The target is a metal-dependent phosphohydrolase from an unclassified Rhizobium, possibly a single domain of the full protein.

Target sequence: MSDHSEISAAEASELELARTIALQAHLGQSDKAGHPYIEHCERVASRVQDTKEKTVAFLHDLLEKCHGWDIDRLRQLGFSNDVVDAVDALTRRRGEADDQFVIRAIANKLACPVKVADLEDNLRQANASGSDAGKYKRGLEVAAMVHADPDFRRLT

The site is a mostly helical surface near the end of this chain, and the binder is a miniprotein of 91 residues.

Starting binder sequence: SEEEEREELRKAVLKLLQLLDTDEDAAAAQFKKVLKFIRKFAKRAKSKESRKFIKPYRKFLKNLLKDFIEEHPEYFEELEEELEEAEAEEQ

Here is the predicted structure of the unmutated complex.
């Protein structure tokens, strides 16, 4: 009850900063359907409930798609450690297979609903544009498997 | 033990995921191996823990196999029997 009835001024400010950063950093980028990339971020944010989850949603592709951004810069701007860790969990590592990435992202509590929302939105975009939806369908199945068996994350 | 069989199934499925990205022929062979393993394990499993563990793995393997055949129709004849069995066993 108290957690749901209270959004701290710090969390609200954090979300507004994330939205502003995402708008500026993704300027000129398009999603799979050809729309401004920020709209993808907005749809992902709308699919999650908590203020921190929405903050992570706006930042979820920042490090991957935007020049000049890294974990240290997010910390210097004052983002909380759990937000920064979730954004890191949502950033693909070099050479990381798609399934390994999904498993790692789902293991982070704050990143988990954002990763699911991201896969769902990318699946919708792929279906709408007639492009290959297979990796997003598989990603959602892997996420469901990690939920069903939390030890489904060893050996790859 | 059943616990060891559960761990063996988990490892075999994680190996399948790796092969799906790297070697379609090896992935097809691994599908056959894992589906045969889970079928035999399901017949022998006595504990509630193992029966609850097996159910999501059957669903996951069926979905992966359907997707693999849709993406690689050339494997349909090789894996047709496995797909039919997986669909018949899944609720």
């Amino acid at each position: 009850m108290s957690d749901h009835s209270e959004i701290s001024a710090a969390e609200a400010s954090e979300l507004e900063l994330a939205r502003t950063i995402a708008l500026q950093a993704h300027l000129g980028q398009s999603d799979k359907a050809g729309h401004p990339y920020i709209e993808h971020c907005e749809r992902v944010a709308s699919r999650v409930q908590d203020t921190k989850e929405k903050t992570v949603a706006f930042l979820h592709d920042l490090l991957e798609k935007c020049h000049g951004w890294d974990i240290d810069r997010l910390r210097q701007l004052g983002f909380s450690n759990d937000v920064v860790d979730a954004v890191d969990a949502l950033t693909r590592r070099r050479g990381e297979a798609d399934d390994q990435f999904v498993i790692r992202a789902i293991a982070n509590k704050l990143a988990c609903p954002v990763k699911v929302a991201d896969l769902e939105d990318n699946l919708r975009q792929a279906n709408a544009s007639g492009s290959d939806a297979g990796k997003y369908k598989r990603g959602l199945e892997v996420a469901a498997m990690v939920h069903a068996d939390p030890d489904f994350r060893r050996l790859t | 033990s059943e616990e060891e069989e559960r761990e063996e199934l988990r490892k075999a499925v994680l190996k399948l995921l790796q092969l799906l990205d790297t070697d379609e022929d090896a992935a097809a062979a691994q599908f056959k191996k894992v589906l045969k393993f889970i079928r035999k394990f399901a017949k022998r499993a006595k504990s509630k823990e193992s029966r609850k563990f097996i159910k999501p793995y059957r669903k996951f393997l069926k979905n992966l196999l359907k997707d693999f055949i849709e993406e690689h129709p050339e494997y349909f004849e090789e894996l047709e029997e496995e797909l039919e069995e997986a669909e018949a066993e899944e609720q």

At the site, the target's nonpolar Val142, Met145, Phe152 and Leu155 lie among charged residues, including Asp99, Lys137, Arg138, Glu141, Asp149, Asp151 and Arg154. The binder meets them with its first and third helices. All structures and binding effects described here are computed, and none has been measured.

The first step puts isoleucine in place of Asp67 on the binder's third helix, and the change seems to help predicted binding. The aspartate sits near a like charge, the target's Glu141, whereas isoleucine rests against the target's Lys137 and Arg138. Both have long hydrocarbon stems, so the gain plausibly comes from trading repulsion for nonpolar contact. The binder's Glu70 and Glu71 also form salt bridges to those two residues, although its first helix loses contacts with Arg138. Ile67 is carried forward.

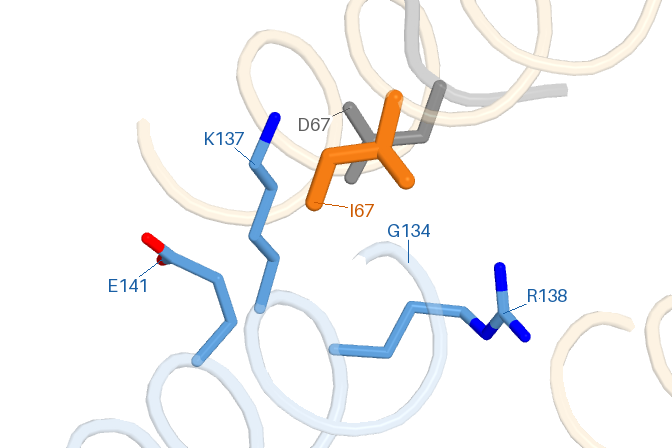
Isoleucine in place of Asp67, with the old side chain in gray, the new one in orange and the target's Lys137, Arg138 and Glu141 in blue. The close-ups each come from a single predicted structure, whose polar contacts are dashed; only those that persist from model to model count as bonds in the text.

Relative to the best design so far, methionine in place of Leu14 together with arginine in place of Lys15 makes the predicted interaction much weaker. On the first helix, methionine keeps the leucine's contacts with the target's Phe152 and Leu155 and reaches Thr156. The lysine only grazes Leu155, and arginine finds no steady partner. The binder's Ile67 and Glu71 also lose contacts with the target's Arg138. This step alone cannot divide the blame between the mutations.

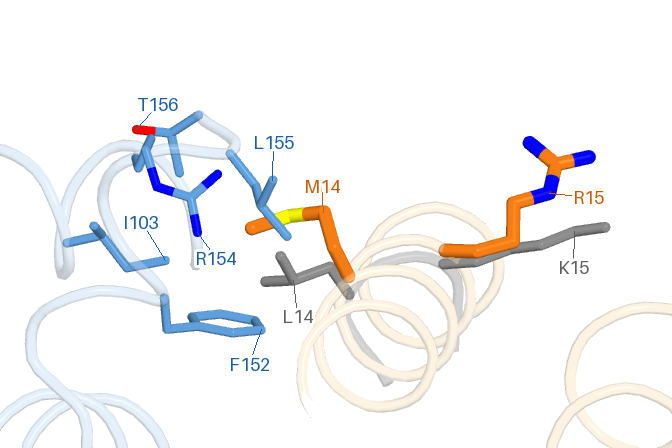
Methionine in place of Leu14 and arginine in place of Lys15, beside the target's Phe152, Leu155 and Thr156.

Asparagine in place of Asp21, on the binder's first helix, is predicted to disfavor binding. The aspartate lies near the target's acidic Asp98 and Asp99, and the neutral amide replaces that repulsion with a hydrogen bond to Asp99. The local chemistry therefore does not explain the loss. The cost may lie farther away, where the binder's Arg10 and Phe60 both lose their packing against the target's Phe152.

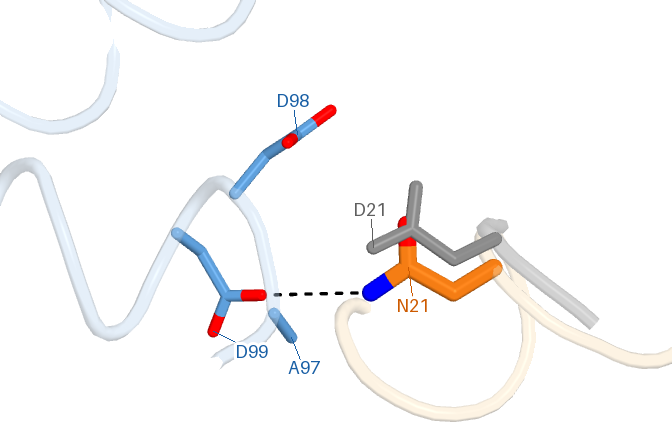
Asparagine in place of Asp21, with the target's Ala97, Asp98 and Asp99.

As far as predicted binding goes, aspartate in place of Ile67 with lysine in place of Glu71 is detrimental. The restored aspartate pairs with the target's Lys137, but it gives up the isoleucine's packing and again lies near Glu141. Lysine at binder position 71 merely brushes the target's Asp132 and cannot keep the glutamate's salt bridge to Arg138. The result agrees with the first step, though either mutation could contribute.

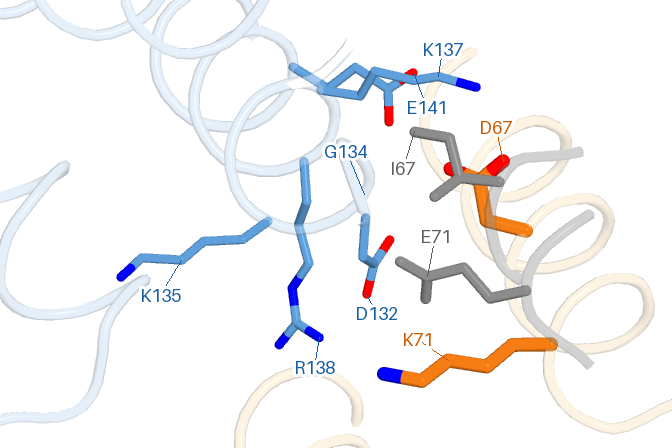
Aspartate in place of Ile67 and lysine in place of Glu71, near the target's Asp132, Lys137, Arg138 and Glu141.

Summed up briefly, the prediction for histidine in place of Leu17 with serine in place of Glu71 is much worse. The leucine, on the first helix, touches the target's Asp99, Val142 and Phe152, and the more polar histidine keeps Asp99 and Val142 but loses the aromatic ring. Serine gives up the salt bridge to the target's Arg138 and only skims Asp132 and Gly134. Poorer cover of Phe152 is a plausible cause, but it is not isolated here.

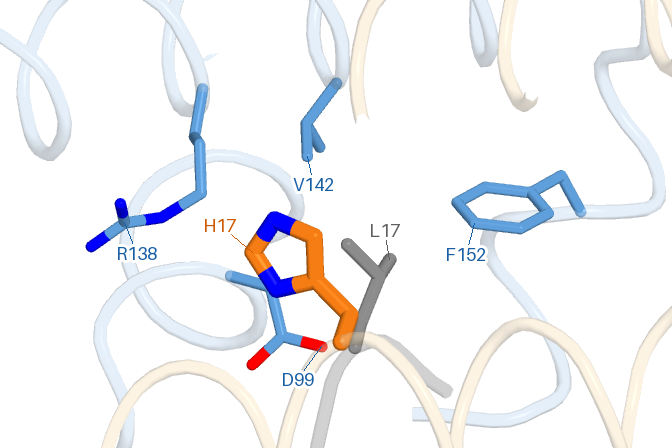
Histidine in place of Leu17, among the target's Asp99, Arg138, Val142 and Phe152.

Introducing lysine in place of Arg10 and phenylalanine in place of Leu17 seems to hurt predicted binding badly. The arginine, also on the first helix, forms a salt bridge with the target's Asp149 and lies against Asp151 and Phe152. With both mutations the binder is modelled in a different position, its lysine against the target's Glu16 and its phenylalanine against Thr20, Ile21, Gln24 and Trp69. The move suggests that the pair no longer suits the original site.

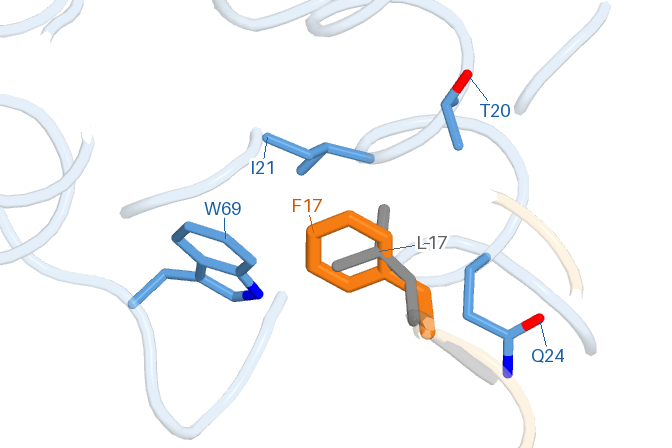
Phenylalanine in place of Leu17, with the old binder laid onto the new pose beside the target's Thr20, Ile21, Gln24 and Trp69.

Compared with the best design so far, methionine in place of Leu14 on its own makes the modelled interaction much weaker. This mutation is thus enough for a large loss without any change at binder position 15. Methionine again touches the target's Phe152, Leu155 and Thr156, and the binder's Glu71 again loses its bridge to the target's Arg138. The contacts do not readily explain so large an effect, but branched leucine may fit this patch better than a longer, more flexible chain.

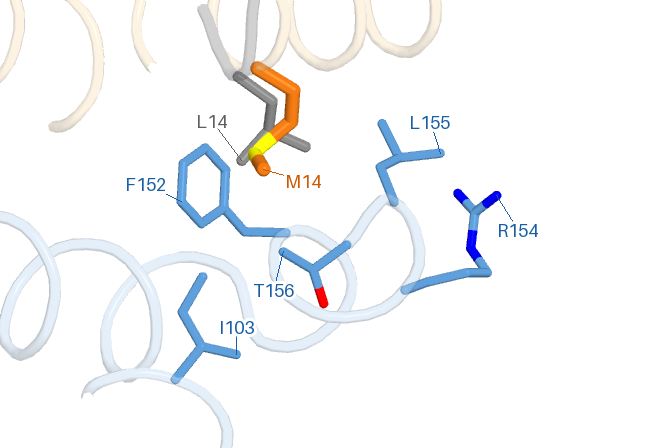
Methionine in place of Leu14, with the target's Ile103, Phe152, Leu155 and Thr156.

Lysine in place of Tyr57 and arginine in place of Leu64, both on the third helix, are predicted to disfavor binding strongly. The tyrosine lies against the target's Met145, Asp149 and Phe152 and hydrogen bonds to Asp149, while the leucine rests on Arg138. The replacements keep much of this and add salt bridges, lysine to Asp149 and arginine to Asp99. However, the binder's Leu17 and Phe60 both come away from the target's Phe152. The new ion pairs may not repay the cost of bringing charges into a closely packed region.

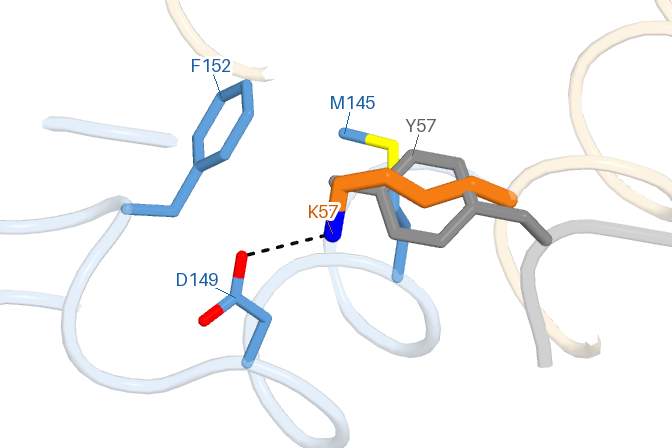
Lysine in place of Tyr57, facing the target's Met145, Asp149 and Phe152.

For computed binding to the target, glycine in place of Asn63 is highly detrimental. The asparagine lies against the target's Glu141 and hydrogen bonds to it, whereas glycine, with no side chain, scarcely reaches it. The loss probably reflects that missing polar partner, and glycine's flexibility may also loosen the binder's third helix.

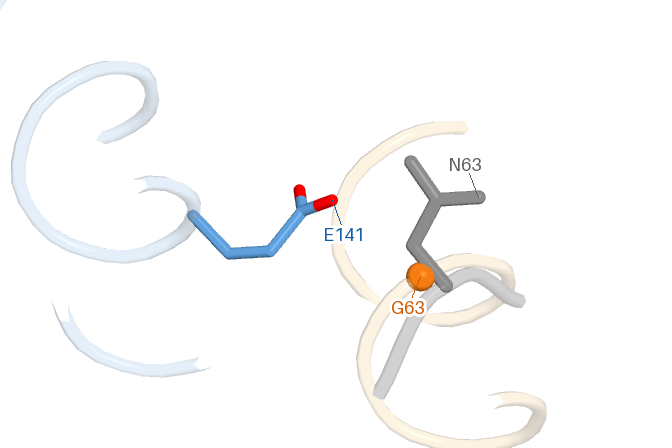
Glycine in place of Asn63, opposite the target's Glu141.

In a word, the prediction for leucine in place of Phe53 with alanine in place of Pro56 is better. Leucine settles against the target's Asp149, which the phenylalanine hardly reaches. Alanine gives up the proline's packing against the target's Met145 and Ala148, but it is a much better helix former and may steady the third helix. Elsewhere, the binder's Arg10 gains a salt bridge to the target's Asp151, and its Leu17 and Leu20 regain contact with the target's Arg138, although some packing on Val142 and Phe152 is lost. Neither mutation can be credited alone, and both join Ile67 in the best design so far.

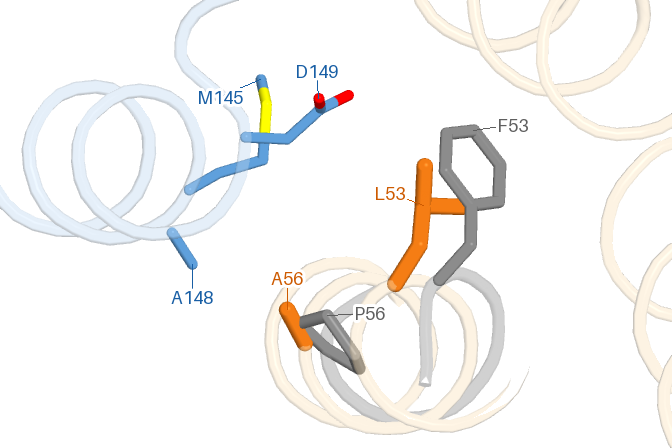
Leucine in place of Phe53 and alanine in place of Pro56, with the target's Met145, Ala148 and Asp149.

Threonine in place of the new Leu53 seems to do almost nothing to predicted binding. The smaller side chain has only a glancing contact with the target's Asp149, while the binder's Tyr57 returns to the target's Phe152. Close packing at position 53 therefore appears dispensable. With no clear gain, leucine stays.

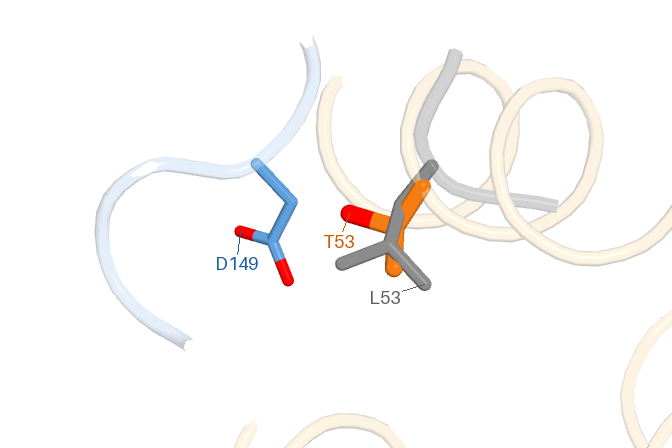
Threonine in place of Leu53, next to the target's Asp149.

Relative to the best design so far, asparagine in place of Asp21 with alanine in place of Glu71 leaves the predicted interaction about as strong as before. Asparagine exchanges a salt bridge with the target's Arg138 for a hydrogen bond and removes the repulsion from Asp99. In this background the binder's Glu71 has no salt bridge and sits near the target's Asp132, so alanine, which makes no lasting contact, removes another like charge. Asparagine alone was unfavorable earlier, and either the second mutation or the changed background could account for the difference. Neither mutation is kept.

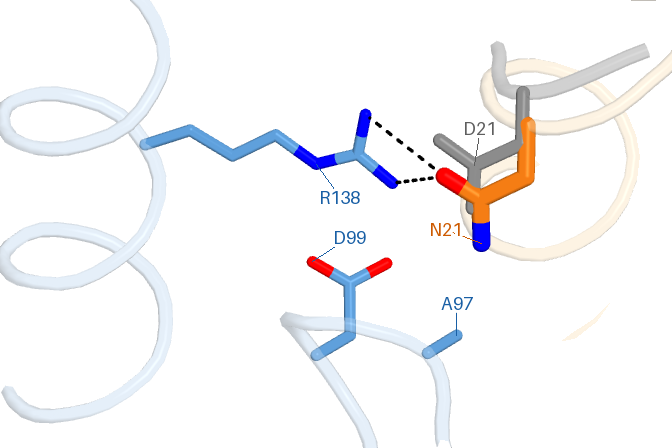
Asparagine in place of Asp21, with the target's Ala97, Asp99 and Arg138.

Serine in place of Phe60 with aspartate in place of Glu71, on the third helix, disfavors binding in the model. The phenylalanine spans the target's Glu141, Val142 and Met145. Serine adds a hydrogen bond to Glu141 but no longer reaches Val142, and the aspartate remains a like charge near the target's Asp132. Loss of the ring's broad nonpolar surface is the likelier cause, though the two mutations are not separated.

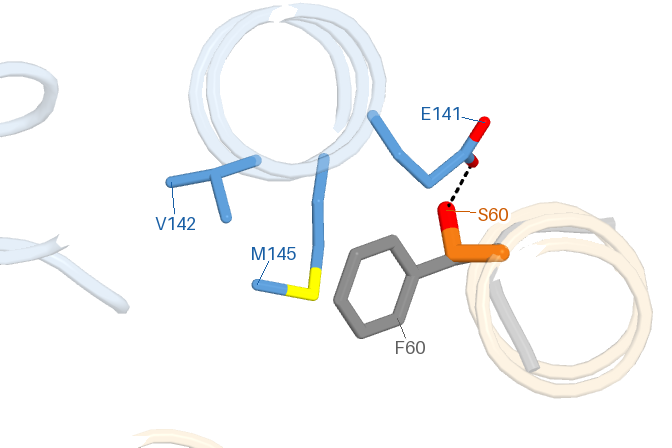
Serine in place of Phe60, beside the target's Glu141, Val142 and Met145.

As far as modelled binding goes, leucine in place of Arg10 with tyrosine in place of Leu20 is severely detrimental. The arginine's salt bridges to the target's Asp149 and Asp151 disappear, as does the contact between the binder's Leu20 and the target's Arg138. The binder takes up another position, where the new leucine only grazes the target's Thr20 and the tyrosine its Arg73. Losing the charged anchor may be what displaces it.

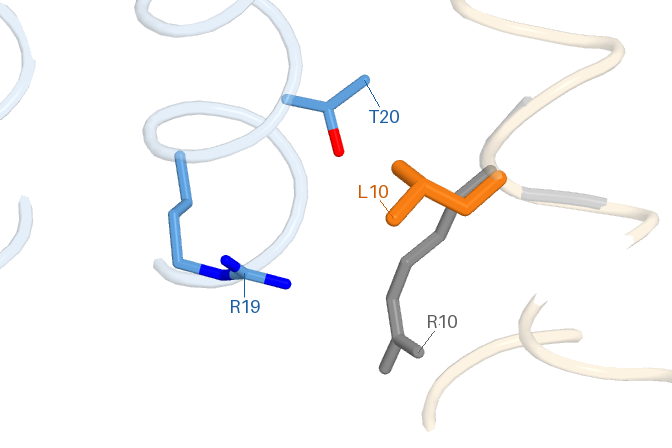
Leucine in place of Arg10, with the old binder laid onto the new pose near the target's Arg19 and Thr20.

The short verdict on asparagine in place of Arg10, made alone, is much worse predicted binding. The short, neutral amide touches the target's Leu155 but keeps neither the bridges to Asp149 and Asp151 nor the contact with Phe152. The binder's Arg6 takes over both aspartates without rescuing the design, which suggests that the placement and packing of the arginine matter along with its charge.

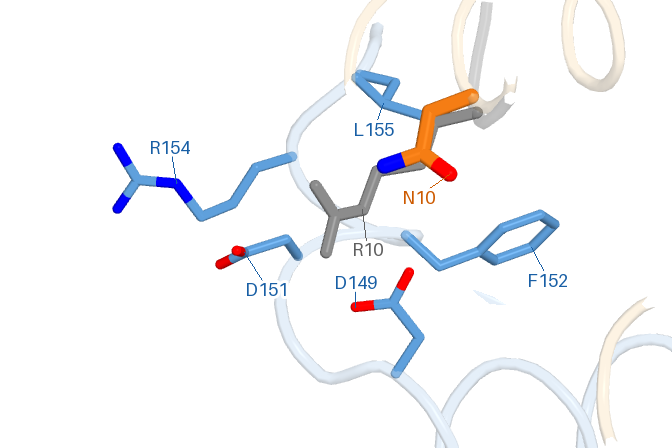
Asparagine in place of Arg10, among the target's Asp149, Asp151, Phe152 and Leu155.

Combining lysine in place of Arg10 with glutamine in place of Leu14 seems to hurt predicted binding greatly. No reliable arrangement of the complex emerges, so new contacts cannot be assigned. Lysine keeps the charge but lacks the broad guanidinium group that engages the target's Asp149 and Asp151, and glutamine is polar where leucine meets Phe152 and Leu155. Either could contribute.

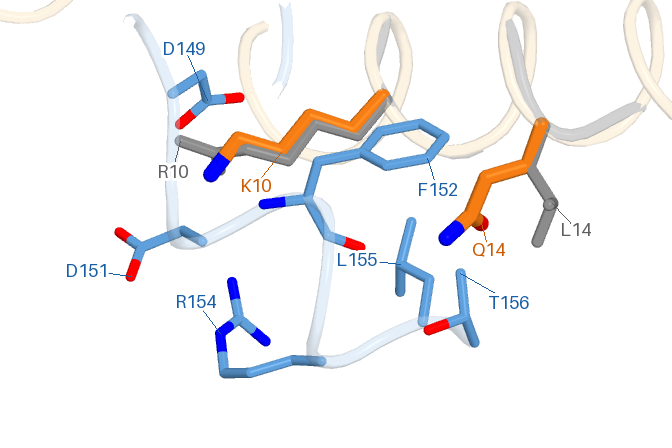
Lysine in place of Arg10 and glutamine in place of Leu14, with the variant laid onto the earlier design's pose beside the target's Asp149, Asp151, Phe152 and Leu155.

The best design overall has leucine in place of Phe53, alanine in place of Pro56 and isoleucine in place of Asp67. It is predicted to bind far better than the starting design, and its interface is modelled with confidence.

Final binder sequence: SEEEEREELRKAVLKLLQLLDTDEDAAAAQFKKVLKFIRKFAKRAKSKESRKLIKAYRKFLKNLLKIFIEEHPEYFEELEEELEEAEAEEQ

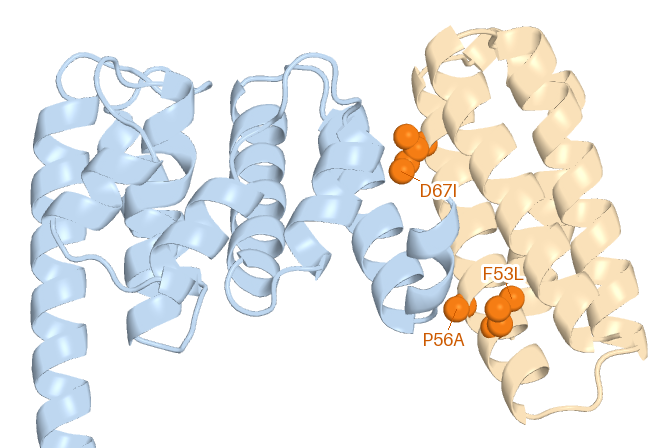
The whole final complex, with the target in pale blue, the binder in pale orange and the side chains that differ from the start as orange spheres.

On the binder's first helix, the predictions favor arginine at position 10 to engage the target's Asp149 and Asp151, and leucines at 14 and 17 to cover the patch around the target's Phe152. On the third helix, they favor asparagine at 63 to hydrogen bond with the target's Glu141, and nonpolar isoleucine at 67 against the target's Lys137 and Arg138. The binder's Tyr57, Phe60 and Leu64 appear worth keeping, as does the helix-friendly Ala56, though the evidence for these, as for Leu17, comes from paired mutations. Position 53 accepts leucine or threonine about equally.

The predictions argue against replacing the binder's Arg10, and against methionine at 14, glycine at 63 or aspartate at 67. They also discourage trading its packed nonpolar and aromatic side chains for polar or charged ones, even when the exchange offers a new hydrogen bond or salt bridge.